A binder for this HTH hxlR-type domain-containing protein from Bacillales has to handle two kinds of chemistry at once. The site is a mostly helical surface where leucines and other greasy side chains lie among serines, arginines and a lysine, so the problem is to cover the nonpolar parts without stranding polar groups away from water.

Target: MDVRKEDELCLISIREALEVVRGKWSFLVLSLLSLGPQRFNQMRRNLDNISIKSLTDVLRHLEHYKVINRQVFPTVPVAVEYSLTDKGREYIPVLAQMRKWGENWGEHPQLVDGREHRCSTNRRALKNSPNRQLS

Starting nanobody: QVQLVESGGGLVQPGGSLRLSCAASRSISDFYAVGWYRQAPGKERESVASHVLGILTVYADSVKGRFTISRDNAKNTVYLQMNSLKPEDTAVYYCTTQEDVDSPDSWGQGTQVTVSS

The predicted pose of the binder on its target:
């Protein structure tokens, strides 16, 4: 296989990695499962404001990409647990780097109580912003 | 290696409040999770509160609404505000950090919290 064909296959694989965290909830669910296995209602309690439909959809999405596992226990009542697969566990460092990048470089402040706020410390973004026109 | 030093424990009456502090020797932003565990006499250690990947906060059901984890990244410090304390909150409280998935891998020496009349 020539080098150009290998590069195209690597790009397809990298794009699949981006699909894992597509949407609002994937990042948060993966973060929660990095603490260990969780049951559906446990995840709902820990992810405030998530609807049953949204959690169901994101779990199906993550399961489709094989980053989480769903295990059914034959108890009374039946218990269902979600956990990271080996593939999912290897994705956690990627999320950690994305968080670090956003902490250092994120430039989209949010308004809270009429004031601008941003994640933690953003020294590099403030220093390098092309829109620094303040006196 | 990270060094974790807890402070702020003590004796308090039921319904009282305490604030625990944990000073870390490294930036707490470097860890996947930082948090607090506790161990009561004769019981296993249990998670109390965790701050995960800097974006998610998780509490044990028994403390939710009463305890609040927070942090000061500039001071490399994690806090646990404990309100409406109950006798069953009596335990040694440990500051923890986590660099791997599933469980903490660094622990402080612990600070005693005693809730008694």

Nothing here is measured in a lab: the structures are predictions, and each effect is judged from the computed interface. Numbering runs sequentially along each chain, with no antibody scheme. Mutations are always on the binder, and each variant is built on the parent, the best design so far.

Take G54N, L56A and D102L first. In CDR2, G54 grazes target R99 and L56 rests against target S31, L32 and L47. In CDR3, D102 forms a backbone hydrogen bond with target S34 and a salt bridge with target R89. With these mutations, the binder is predicted to bind far less avidly. It finds no reliable pose, plausibly because a hydrophobic contact and a charge pair vanish together. The parent stays.

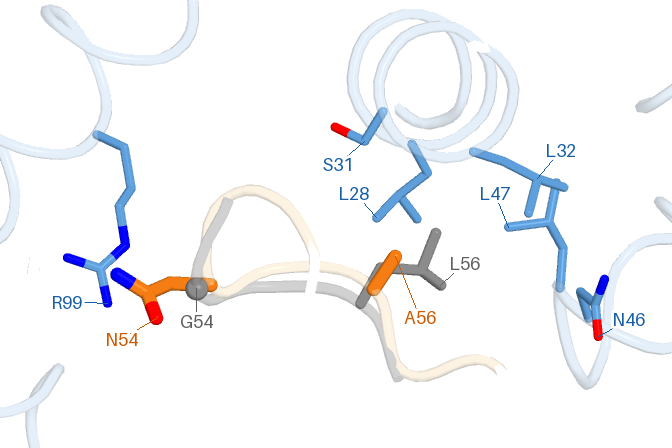
L56A and G54N laid onto the parent's pose near target S31, L32, L47 and R99, with old side chains gray, new ones orange and target residues blue. The close-ups each come from a single predicted structure, whose polar contacts are dashed; the description keeps to bonds found in a majority of the models.

L53Q and V58H both fall in CDR2. L53 lies against target S31, L95 and A96, with a backbone hydrogen bond to target R99, and V58 covers target L35. Predicted binding is sharply down on the parent. No dependable structure emerges, but polar side chains would probably be costly to bury against those leucines.

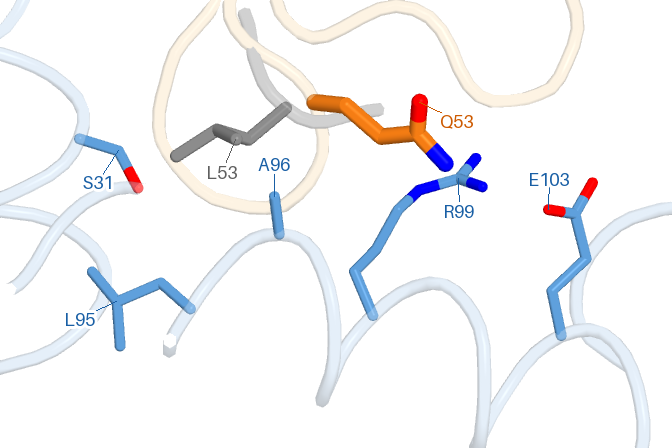
L53Q laid onto the parent's pose beside target S31, L95, A96 and R99.

In CDR1, A33L and V34M replace an alanine that just brushes target L35 and a valine with no steady target contact. The calculation suggests better binding. Neither side chain gains a contact, but the pose shifts: binder Y32 now leans on target S34 and hydrogen-bonds to it, backbone included, while leaving target P93 and A96. Binder L53 loses its hydrogen bond to target R99. The benefit looks indirect, perhaps from extra bulk repositioning the loop. Both mutations carry forward.

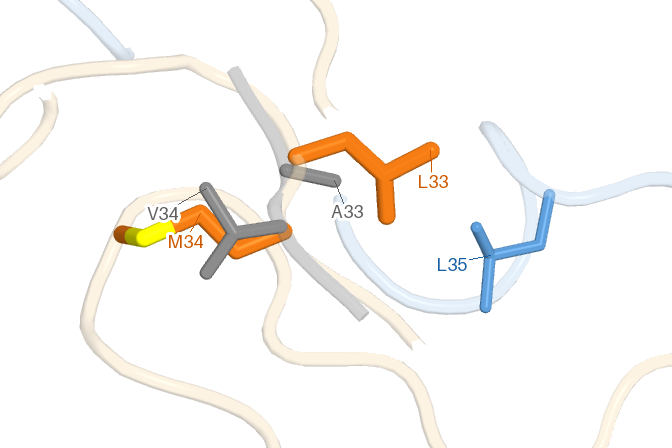
A33L and V34M near target L35, with the earlier binder laid onto the variant's pose.

L56S, Y59Q and D100A come together. L56 sits against target L28, S31 and L32, Y59 skims target N46, and D100 in CDR3 has no steady partner. Introducing them is expected to lower binding greatly, and the model cannot place the binder with confidence. L56S is the natural suspect, since a small hydroxyl side chain cannot replace leucine's nonpolar surface, but it is not tested alone.

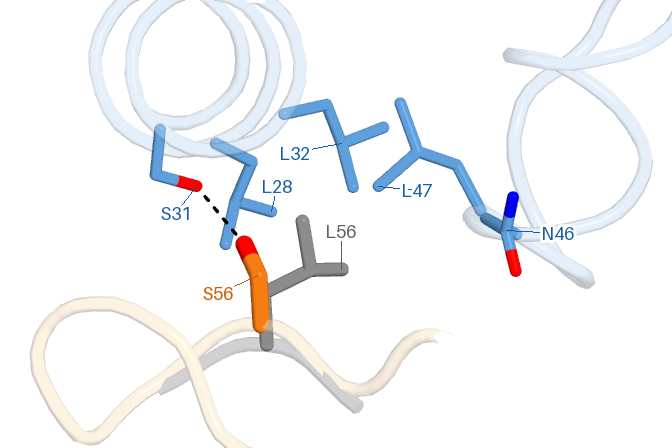
L56S with target L28, S31, L32 and L47.

S29G and Y32I alter CDR1, where S29 lightly touches target R99 and Y32 hydrogen-bonds to target S34 while contacting target I92. The model expects binding to fall. I32 only grazes target I92 and A96. The shifted pose adds contacts from binder L56, V58 and V101 to target L47, N46 and R89 respectively, but these apparently do not repay the loss of tyrosine's ring and hydrogen bonds. Glycine may also loosen the loop.

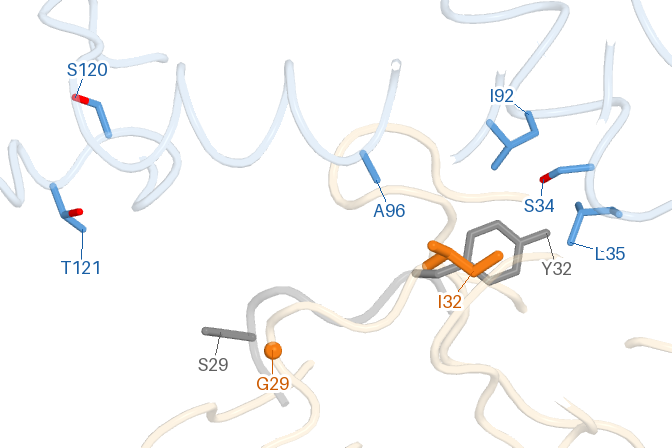
Y32I and S29G with target S34, L35, I92 and A96.

Now consider R26E, L53G and L56I. R26 in CDR1 makes no steady contact, whereas L53 meets target S31, L95 and A96, and L56 meets target L28, S31 and L32. This variant is predicted to be much looser than the parent and has no trustworthy pose. Glycine removes one leucine side chain and isoleucine reshapes the other, which likely undermines the fit of CDR2.

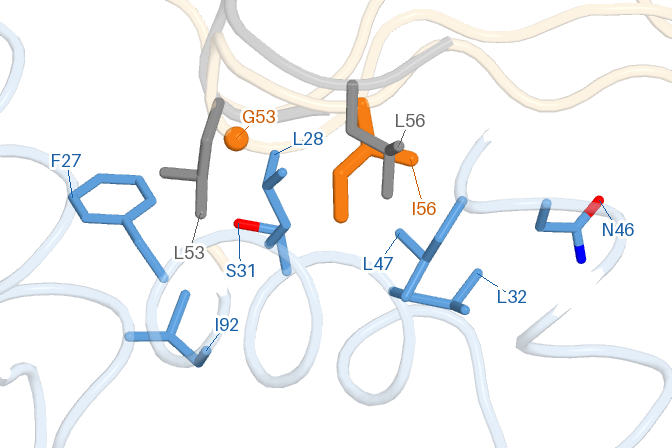
L53G and L56I laid onto the parent's pose near target F27, L28, S31 and L32.

L33T, L56R and V58I change two residues at target L35, which L33 brushes and V58 presses against, along with the leucine facing target L28, S31 and L32. By the prediction, the binder may well bind far less avidly. There is no settled pose to inspect, though putting arginine's charge among target leucines seems the likeliest cause.

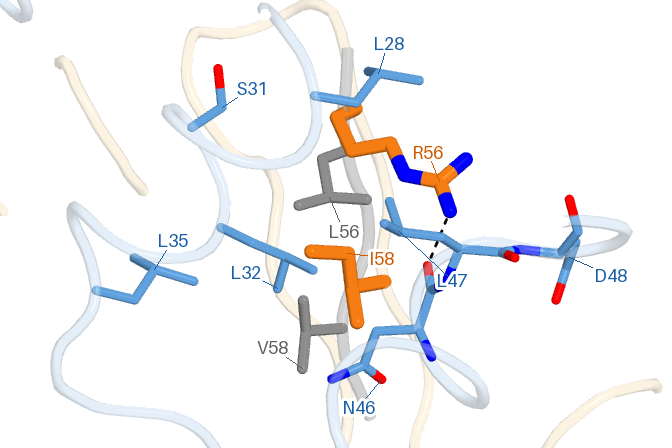
L56R and V58I with target L28, L32, L35 and L47.

In the variant with D30E, I55L and E99L, the old D30 in CDR1 skims target R99 and K100, I55 in CDR2 rests on target F27 and L28, and E99 in CDR3 has no steady contact. Computed binding is down on the parent. In a shifted pose, L55 keeps target F27 but loses L28, and E30 grazes only target R99. Binder L53 regains its hydrogen bond to that arginine and binder R71 escapes its like charge, yet neither suffices. Position 55 may prefer a side chain branched near the backbone.

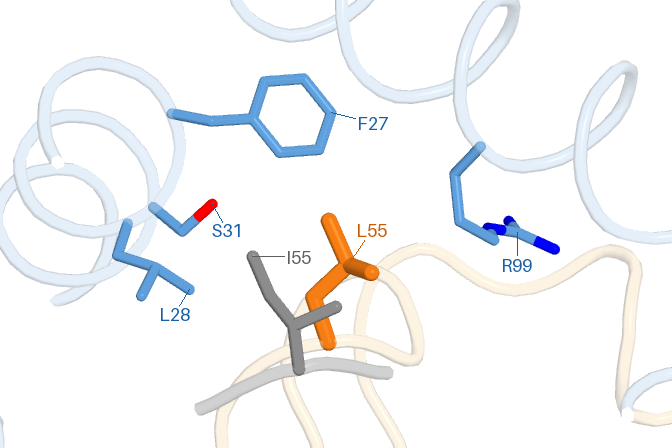
I55L with target F27, L28, S31 and R99.

L53Y and V58D replace the leucine on target S31, L95 and A96 and the valine on target L35. Modelling suggests much poorer binding, with no convincing pose. Tyrosine may be too large for the leucine's space, and aspartate would set a charge against a nonpolar side chain.

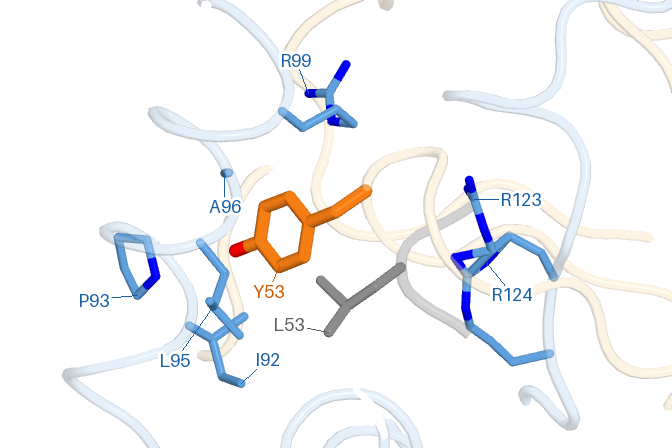
L53Y with target I92, L95, A96 and R99.

T57S trims a CDR2 residue in light contact with target N46, and D105A removes a CDR3 charge with no steady target partner. Introducing the pair is predicted to raise binding. S57 still only skims target N46 and A105 remains out of contact, but the pose shifts and binder L56 picks up target L47. That may help, although the mutated residues' own contacts do not explain the gain. This variant becomes the parent.

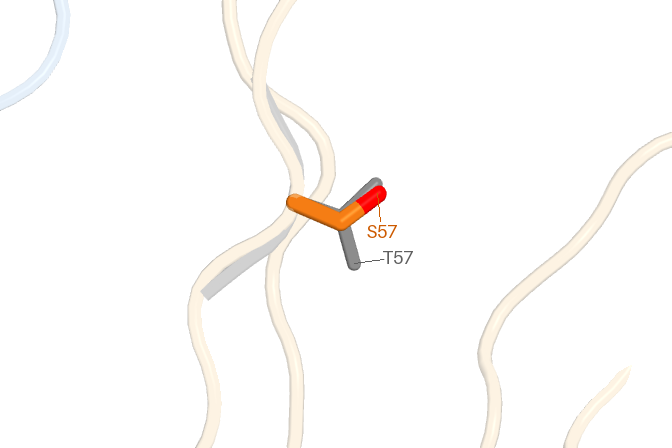
T57S, with no target residue close enough to be drawn.

For F31L and V101I, the old F31 in CDR1 makes a backbone hydrogen bond to target R99, and V101 in CDR3 lies on target I92 and P93. The model expects binding to hold about level. I101 contacts target R89 and I92 and adds a backbone hydrogen bond to that arginine, while L31 loses its bond and binder D30 approaches the like charge of target E103. Gains and losses may cancel, and the parent is kept.

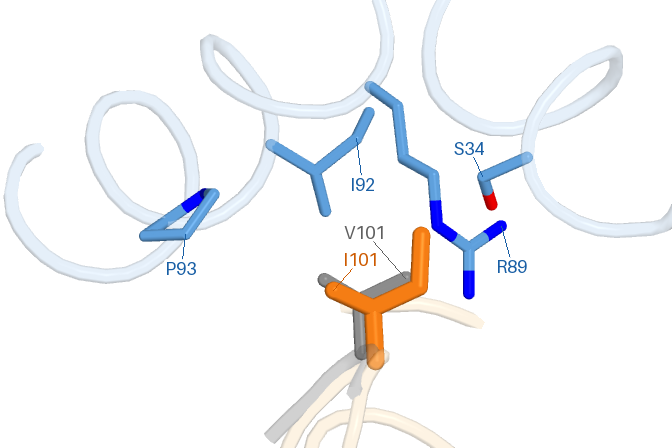
V101I with target S34, R89, I92 and P93.

L33A restores the original alanine at the edge of target L35, and L56R replaces the leucine now against target S31, L32 and L47. The modelled binder is far looser than the parent and cannot be reliably placed. Arginine again seems ill suited to this patch, though undoing A33L could contribute.

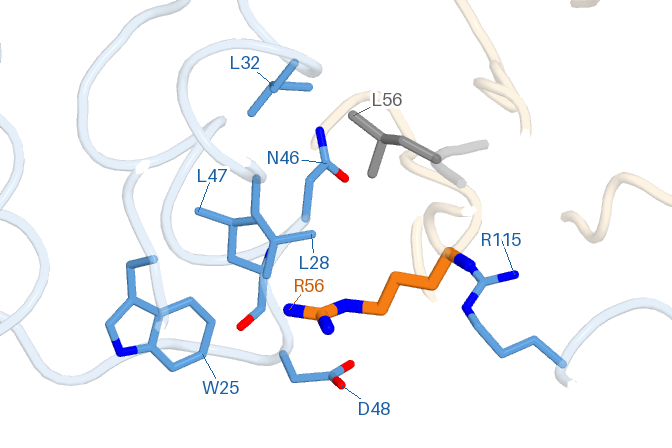
L56R with target L28, L32, L47 and D48.

S50R, I55V and V101F span CDR2 and CDR3. S50 only grazes target L35, I55 sits on target F27 and L28, and V101 on target I92 and P93. With these three, the binder is expected to bind more avidly. R50 now lies against target L35, probably using the nonpolar stem of its long side chain. V55, branched like isoleucine, keeps both partners. F101 spreads across target S34, R89 and I92, as might suit a broad ring. None can be credited alone, and all three enter the parent.

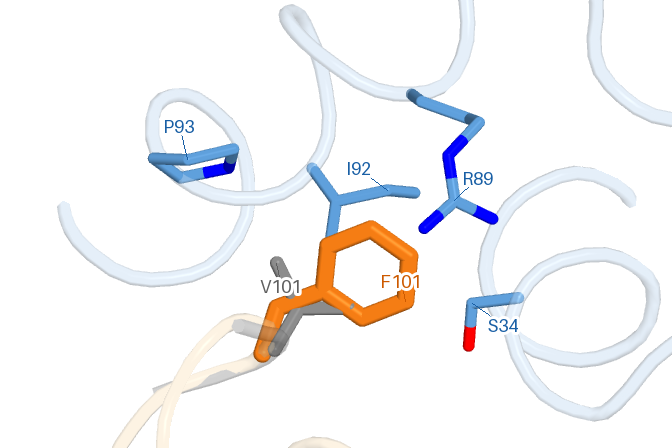
V101F with target S34, R89, I92 and P93.

Y32H, R50L and L56I change the tyrosine on target S34 and I92, the arginine on target L35 and the leucine on target L32 and L47. Predicted binding is steeply down. H32 contacts only target A96, L50 hardly reaches target L35, and I56 keeps target L32 but not L47. Binder L53 also trades target F27 and L95 for I92, and binder F31 loses its hydrogen bond to target R99. With losses this widespread, shape and reach seem to matter as well as greasiness.

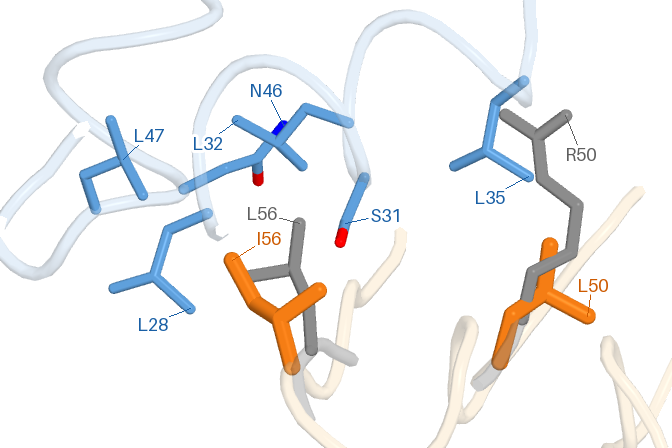
L56I and R50L with target L32, L35 and L47.

Y32T and R50Y again replace the hydrogen-bonding partner of target S34 and the arginine covering target L35. The calculation suggests far poorer binding and yields no credible pose. Threonine is probably too short to span target S34 and I92, and a rigid ring at 50 may not fit where arginine can bend.

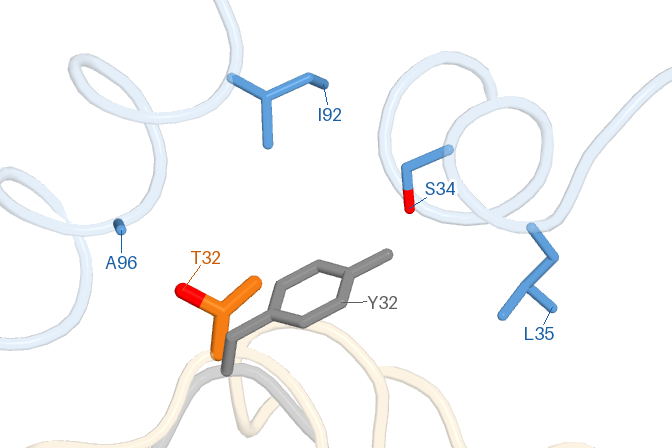
Y32T with target S34, L35, I92 and A96.

F31Q and Y32H affect CDR1 neighbours: F31 bonds through its backbone to target R99, and Y32 engages target S34 and I92. The model expects binding to fall. H32 retains a hydrogen bond to target S34 but loses the bond to its backbone and the packing. Q31 merely brushes target R99, and binder D30 nears the like charge of target E103. Histidine appears to do only part of tyrosine's job, and the parent stands.

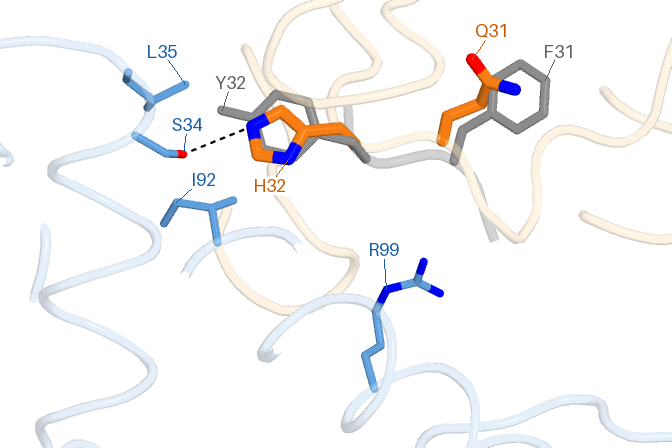
Y32H and F31Q with target S34, L35, I92 and R99.

The best design overall carries A33L, V34M, S50R, I55V, T57S, V101F and D105A. Its interface is confidently modelled, and it is predicted to bind far better than the start.

Final design: QVQLVESGGGLVQPGGSLRLSCAASRSISDFYLMGWYRQAPGKERESVARHVLGVLSVYADSVKGRFTISRDNAKNTVYLQMNSLKPEDTAVYYCTTQEDFDSPASWGQGTQVTVSS

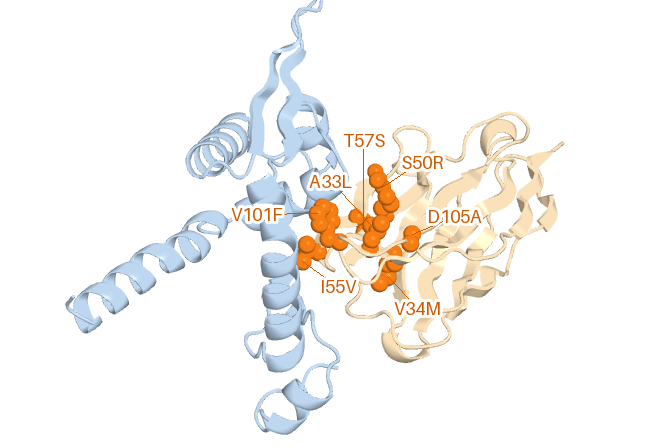
The whole final complex, with the target pale blue, the binder pale orange and side chains that differ from the start as orange spheres.

The predictions favor a hydrophobic CDR2 at the centre: binder L53 against target F27, S31, L95 and A96, binder L56 against target L32 and L47, and binder V52 and V58 over target L35. Valine or isoleucine at 55 covers both target F27 and L28. Around this core, they favor tyrosine at 32 for hydrogen bonds to target S34 and contact with target I92, and, as part of one combination, a long arginine at 50 and an aromatic ring at 101. Polar contacts complete the rim, with binder backbone groups at 29, 31 and 53 bonding to target R99 and binder D61 pairing with target R45.

They disfavor replacing L53, L56 or Y32, whether with something smaller, more polar or merely shaped differently, and give no support to a polar residue at 58. Every such variant loses predicted binding, though always with other mutations alongside. The computed gains come from keeping those side chains and adjusting the residues around them.